# A nanobody against Exosporium protein C

The starting design is a nanobody (VHH) modelled against the strands and adjoining loops of Exosporium protein C from Paenibacillaceae. All structures and binding effects described here are computed predictions, not experimental findings.

Target sequence, possibly one domain of the protein: MAVLIEHVINVPTPITNGAAIDIPQTPAGQGIALVRVTIPAQYPVNRVQLDATVGLQGIAGIPRVLFRVFRDGTEIYYGLQGIETGLETFSLTSFIAADINVAPGVHDYVLSVEKLGAATQARVIGPIVFTALATA

Starting design: QVQLVESGGGLVQPRGSLRLSCAASGFTSGILFISWYRQAPGKEREMVSTISFDRGKTNYSDSVKGRFTISRDNAKNTVYLHMNSLKPEDTAVYYCNALSFGGGPWGQGTQVTVSS

Co-folded model of the target and the binder:
Amino acid sequence: MAVLIEHVINVPTPITNGAAIDIPQTPAGQGIALVRVTIPAQYPVNRVQLDATVGLQGIAGIPRVLFRVFRDGTEIYYGLQGIETGLETFSLTSFIAADINVAPGVHDYVLSVEKLGAATQARVIGPIVFTALATA
Amino acid sequence: QVQLVESGGGLVQPRGSLRLSCAASGFTSGILFISWYRQAPGKEREMVSTISFDRGKTNYSDSVKGRFTISRDNAKNTVYLHMNSLKPEDTAVYYCNALSFGGGPWGQGTQVTVSS
């Protein structure tokens, strides 16, 4: 039987034209959202599910966007999203990441973006939704 | 923008010690983490240690736990990597990196060479 520890939600500006973040070329990355989760000491066996939704725009070429999720600066998840600059220039990318048996204390989860391919350009245009659901 | 400058690399004997510095300047209020990475010849760049900029929470790769300590000096916006019990396997170029809402710059790197 699962116990709810904490549910944290971060929804930066969700309105049209509310975000315009040029996605940097790897290996430079950029943080776009943070959620903070506290794990009580009594739940050493736990799960943290992270959900993200990010609106993207391809600006030049055929960009490949690398999403990374960090716990306290350590990468715990990655995902790649290709986008086009033709008829499919916009993408609403959603994914789930999981973290297991997180140590007691306060943890920062950060979502970042970077792009692969030096001759390509892409942008986060929003929305940005990043959530953490901690259970035991 | 955030700029990072590494220093403190050099030649050291096995079981010796070094302290690397990563000085941050510019727009530092948006920094979330400062991390040390290293890259040995012919190998991929790997994470060594990280510190959260606001709370000082630290993490280490398994290969350096118990030997390296990351710390920060808030007054100087500087992060240090204290490397003890150095081994030839620690020979690499060491880079610092910031993850921030204003971008994720890398320093130019500082060479650490461990030889007898």

Numbering is sequential along each chain and follows no antibody scheme. In the binder's CDR1, L32 and F33 rest against target V110. In CDR2, D54, R55 and K57 form salt bridges with a charged patch made of target R36, D72 and D108. CDR3 runs along target G29 to A33, held by backbone hydrogen bonds, and framework residue W106 meets target P27.

Each variant adds mutations to the parent sequence, meaning the best binder so far, and is compared with it.

## CDR1 and its partners in the other loops

Binder F33 lies against target D72, G73 and V110. Is any binding benefit expected from F33T?

Prediction: None. It is a large liability, and the variant has no reliable pose. Threonine is probably too small to cover the surface under the ring.

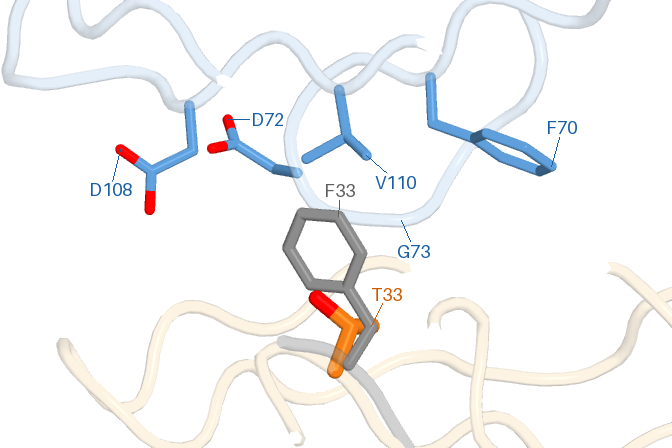
F33T overlaid on the parent pose, with the old side chain gray, the new one orange and target F70, D72, G73 and V110 blue. Each close-up shows one of several predicted models, with close polar atoms joined by dashes; a bond that most other predictions lack is treated as absent in the text.

F33V puts a small hydrophobic residue in place of that same ring. Is predicted binding up, down or flat?

Prediction: Far down, with no dependable placement on the target. Hydrophobicity alone seems unable to replace the ring's reach and flat face.

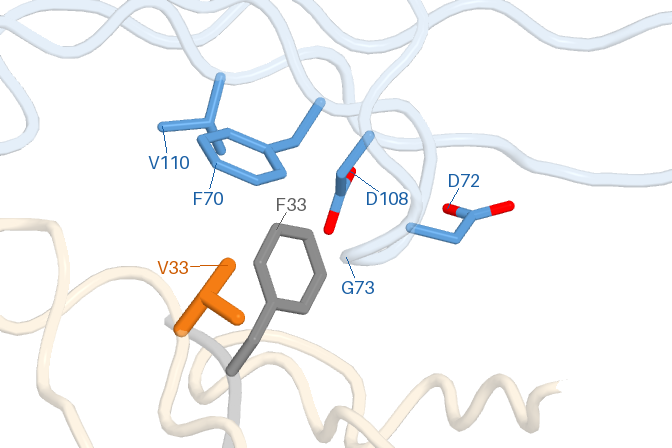
F33V beside target F70, D72, G73 and V110.

Binder S35 grazes target G73. Binder R55, though near the like-charged target R36, forms salt bridges with target D72 and D108, and both touches target V106 and hydrogen-bonds to its backbone. Is complex formation favoured or disfavoured by S35G/R55L?

Prediction: Strongly disfavoured, and the pose is uncertain. Leucine cannot supply arginine's polar bonds, and glycine may loosen the fold, but their effects are not separated here.

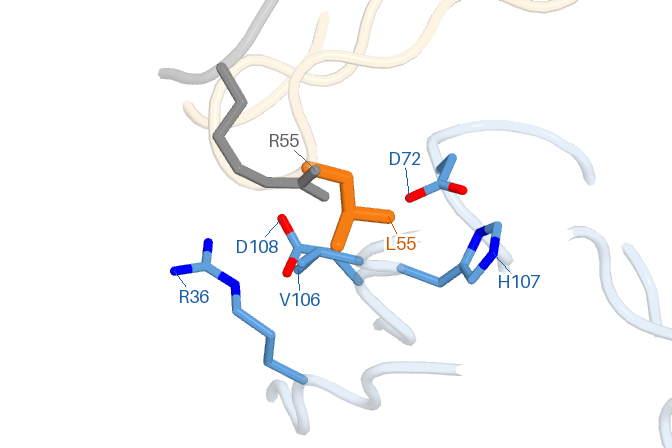
R55L from S35G/R55L, overlaid on the parent pose near target R36, D72, V106 and D108.

Binder G103 brushes target G29 and Q30, much as binder S35 brushes target G73. True or false: S35E/G103Y would cost some predicted binding?

Prediction: True, a great deal is lost, and no clear pose emerges. Either larger side chain might crowd the interface or disturb the binder's own structure.

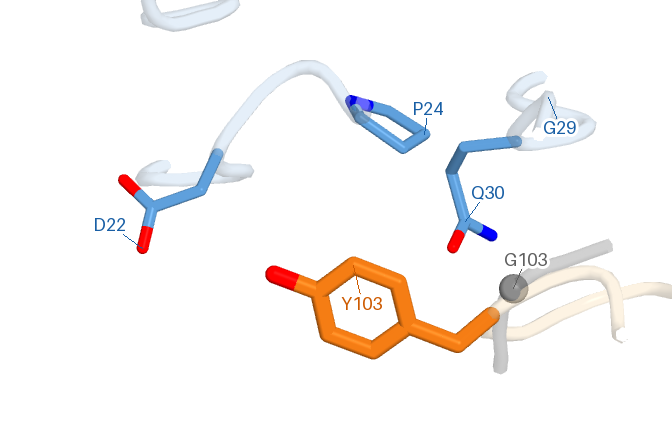
G103Y from S35E/G103Y, with target D22, P24, G29 and Q30.

## The charged patch and the strand edge

Binder K57 lies against target D72 in a salt bridge and hydrogen-bonds to target H107 and the V106 backbone. True or false: K57M would outperform the parent sequence?

Prediction: False, it would fall far short, with no trustworthy pose. Methionine keeps much of lysine's length, which suggests that the charged tip matters.

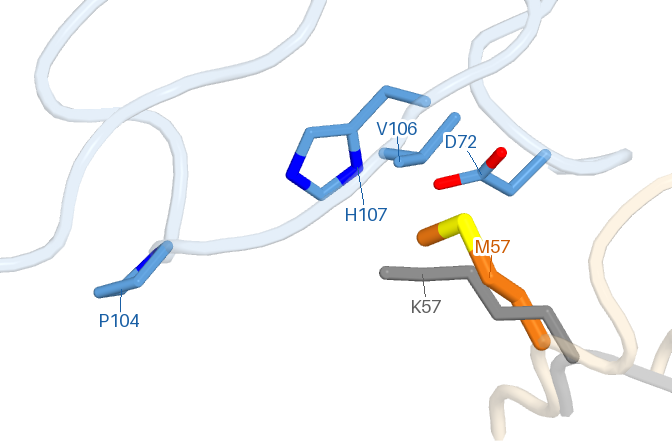
K57M overlaid on the parent pose, near target D72, V106 and H107.

Binder F101 covers target G31, I32 and A33, while its backbone hydrogen-bonds to target Q30. Does F101Q bring any modelled binding benefit?

Prediction: None. It is a serious liability and leaves the placement unresolved. A polar amide probably suits this small-residue, largely nonpolar stretch less well than a ring does.

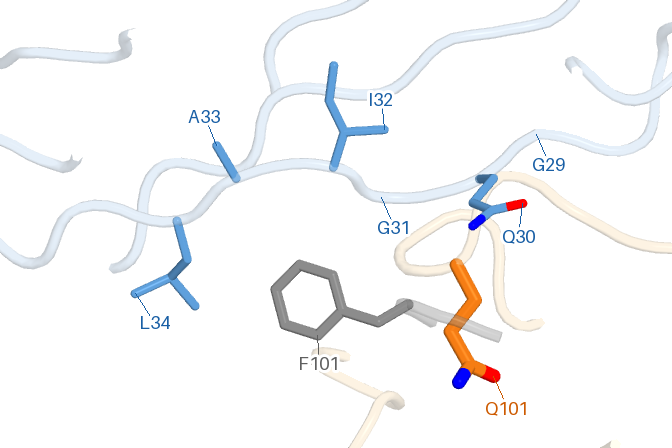
F101Q overlaid on the parent pose, along target G29 to L34.

G103E adds an acid where the binder's glycine only skims target G29 and Q30. Does computed binding go up, go down or stay flat?

Prediction: Sharply down, without a convincing pose. Such light contacts do not explain the loss, though CDR3 may need glycine's flexibility or small size here.

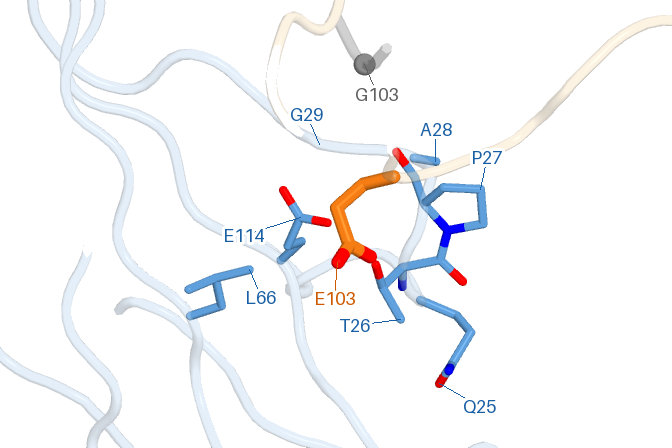
G103E overlaid on the parent pose, with target Q25 to G29, L66 and E114.

Binder S100 pairs backbone to backbone with target G31, and binder F101 covers target G31 to A33. Does S100D/F101A favour or disfavour the complex?

Prediction: It disfavours it heavily, and new contacts cannot be assigned. Losing the ring is a plausible cause, as with F101Q, but the added acid may contribute.

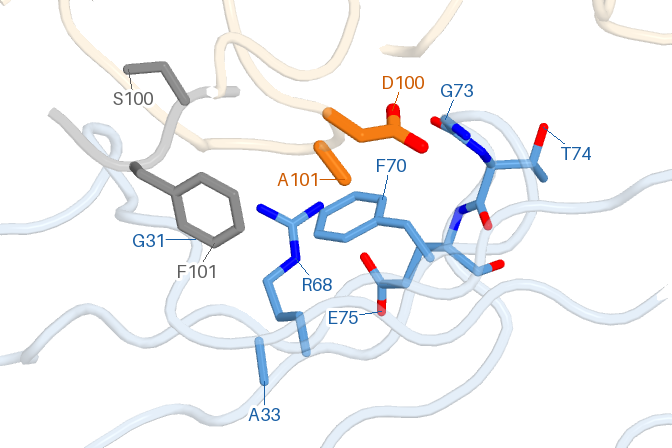
S100D/F101A overlaid on the parent pose, with target G31, A33, R68 and F70.

K57E reverses the charge of the lysine paired with target D72. True or false: the binder would be expected to lose some binding?

Prediction: True, and the loss is large, with no settled pose. Glutamate may repel target D72, although K57M suggests that removing the positive charge is damaging enough.

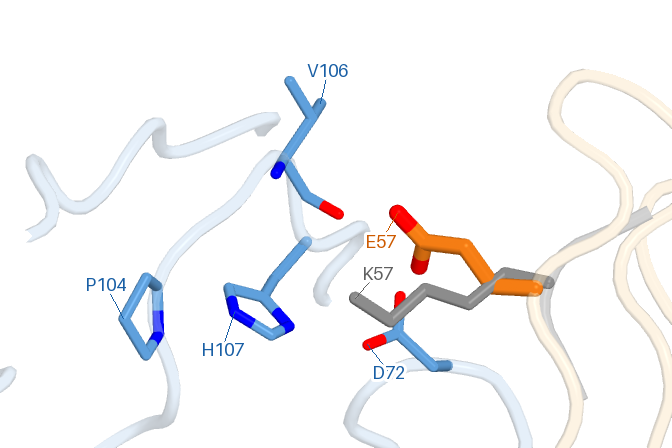
K57E overlaid on the parent pose, near target D72, V106 and H107.

## The strand face and its borders

Binder F33 contacts target D72, G73 and V110, and binder S100 bonds to the backbone of target G31. True or false: F33M/S100K would beat the parent sequence?

Prediction: False, it would do far worse and cannot be placed reliably. Flexible methionine may be a poor substitute for the ring, but the lysine's share in the loss is unknown.

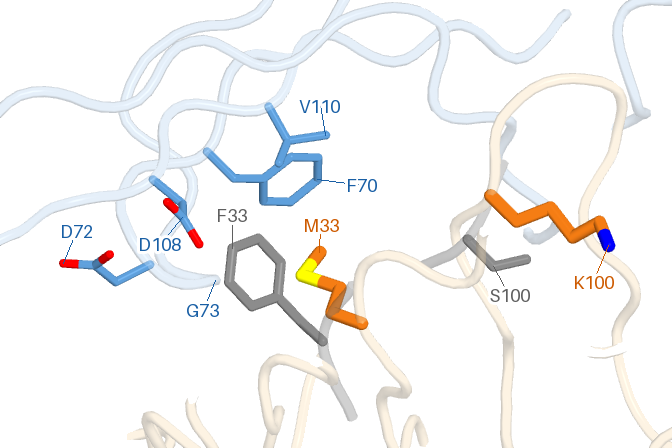
F33M/S100K, with target F70, D72, G73 and V110.

F33S swaps the ring over target D72, G73 and V110 for a small polar group. Is there any predicted gain in binding?

Prediction: None. It is a major setback, with the pose left in doubt. Like threonine and valine, serine probably leaves this surface uncovered.

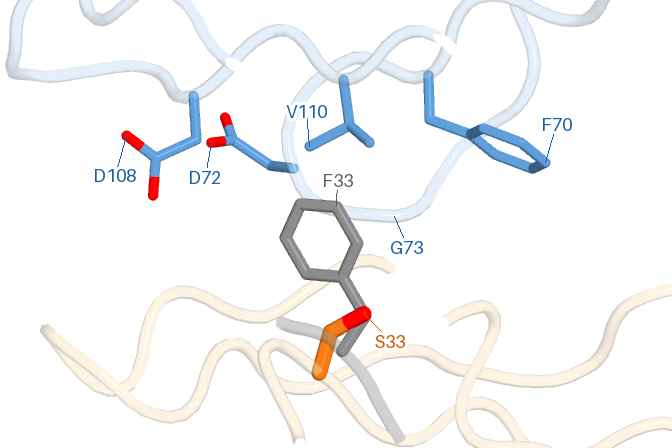
F33S overlaid on the parent pose, beside target F70, D72, G73 and V110.

Binder R55 bridges target D72 and D108 and bonds to the backbone of target V106. Is modelled binding up, down or flat after R55M?

Prediction: Far down, and no credible pose results. This mutation isolates position 55, where arginine's charge and hydrogen bonds appear to matter beyond its long chain.

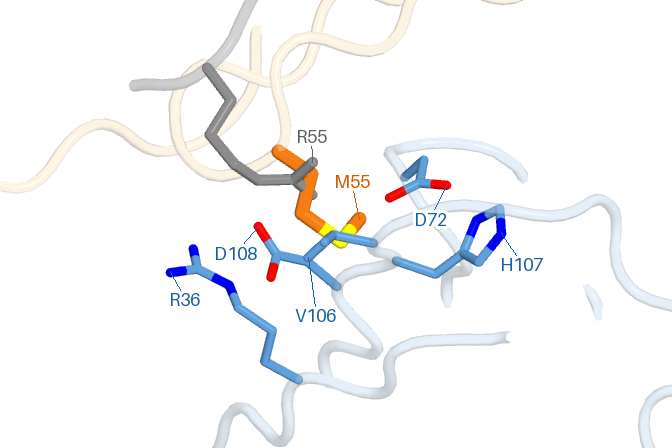
R55M overlaid on the parent pose, near target R36, D72, V106 and D108.

Binder L99 sits against target F70 and V110. Is complex formation helped or hindered by L99W?

Prediction: Greatly hindered, with no well-defined placement. The rigid double ring may be too bulky for this site.

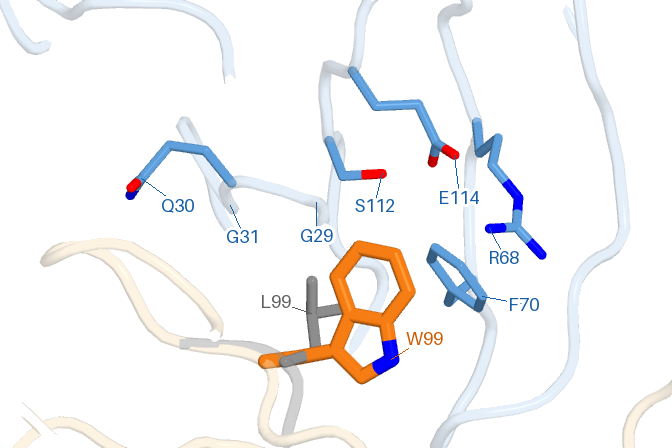
L99W among target G29, Q30, R68, F70 and S112.

L99M puts an unbranched chain in place of that leucine on target F70 and V110. True or false: it would cost some predicted binding?

Prediction: False, it gains binding, and L99M joins the parent sequence. M99 keeps target F70, gives up target V110 and reaches target G29, Q30 and S112. Binder F33 also trades its contact with target D72 for target F70. Methionine's flexibility probably lets it fit a space that leucine fills less well.

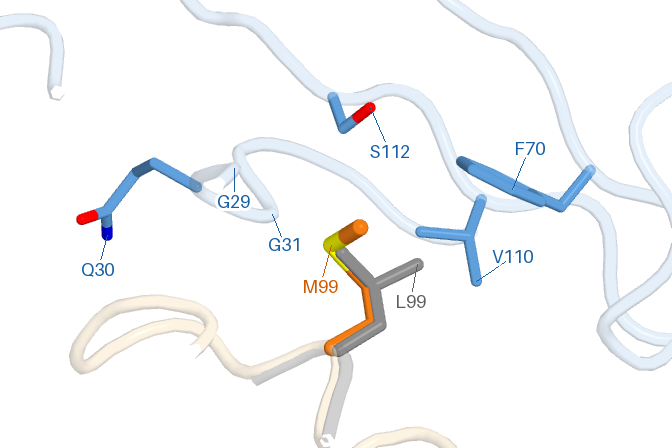
L99M among target G29, Q30, F70, V110 and S112.

Binder D54 forms a salt bridge with target R36 but lies near the like-charged target D108. True or false: D54G would outperform the new parent sequence?

Prediction: False, the two roughly tie, so D54 stays. G54 makes only faint contact with target R36 and D108. Binder S52 now meets target D72, while binder R55 loses its bridge to target D108. Reduced repulsion and the new contact may offset the lost attractions.

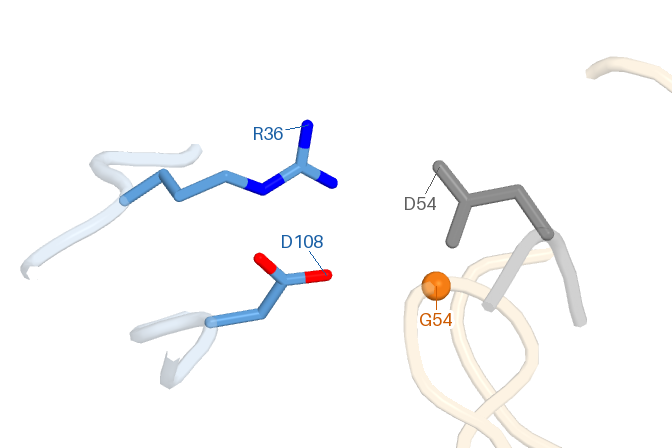
D54G with target R36 and D108.

Binder F33 now touches target F70, G73 and V110, and binder M99 touches target G29, Q30, F70 and S112. Is any binding benefit computed for F33T/M99Y?

Prediction: None. The pair is a liability, and the binder adopts a different pose. T33 meets target A28 and hydrogen-bonds to the backbone of target G29. Y99 lies against target P24, A28, G29 and Q30, with its backbone bonded to target Q30 and G31. These contacts apparently do not make up for the old packing, and neither mutation is kept.

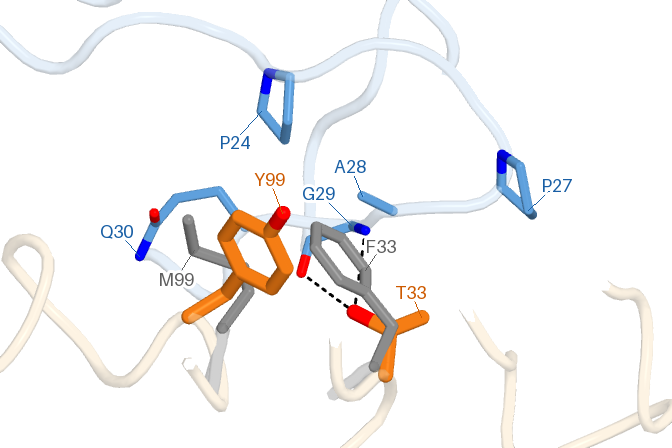
F33T/M99Y with the parent overlaid on the variant's pose, near target P24, A28, G29 and Q30.

Binder S52 has no steady target contact in the parent sequence, while binder F101 covers target G31 to A33 and bonds to target Q30. Up, down or flat: predicted binding after S52V/F101W?

Prediction: Up, and both mutations are kept. V52 rests against target D72. W101 retains phenylalanine's contacts and extends to target L34, although binder G103 loses a backbone hydrogen bond to target Q30. Added packing probably explains the gain, but neither mutation can be credited alone.

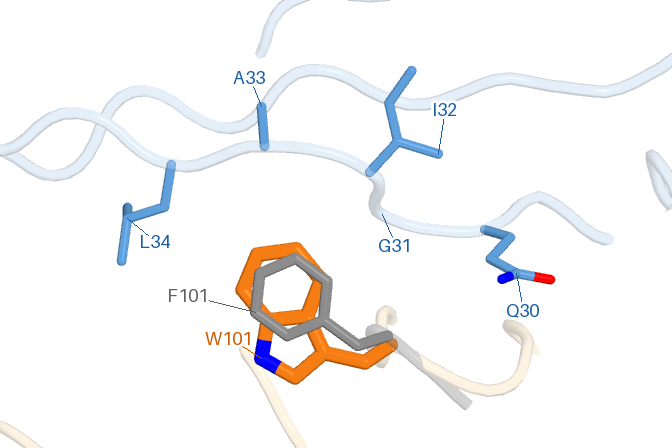
F101W from S52V/F101W, along target Q30 to L34.

## The whole interface

The best design carries S52V/L99M/F101W. It is predicted to bind far better than the starting design, and its interface is modelled with confidence.

Final design: QVQLVESGGGLVQPRGSLRLSCAASGFTSGILFISWYRQAPGKEREMVSTIVFDRGKTNYSDSVKGRFTISRDNAKNTVYLHMNSLKPEDTAVYYCNAMSWGGGPWGQGTQVTVSS

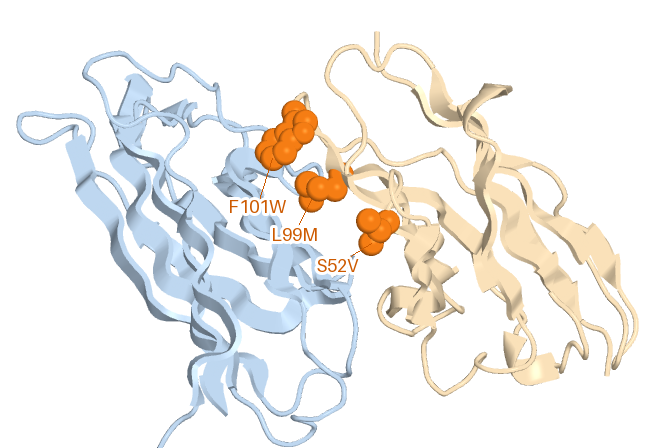
The final complex, with the target pale blue, the binder pale orange and the side chains changed by S52V/L99M/F101W as orange spheres.

What does this target want from a binder? The predictions favour phenylalanine at binder position 33 over target F70, G73 and V110, and flexible methionine at 99 beside target F70 and S112. They also favour an aromatic ring at 101 along target G31 to L34, with tryptophan doing best when paired with valine at 52.

At the charged patch, they favour keeping binder R55 and K57 near target D72 and D108, even though K57 retains only packing against target D72 in the final model. Binder position 54 tolerates glycine. In CDR3, positions 100, 101 and 104 supply backbone hydrogen bonds, and glycine is preferred at 103.

The predictions argue against small side chains at 33, neutral replacements at 55, neutral or acidic ones at 57, bulky aromatics at 99 and loss of the ring at 101.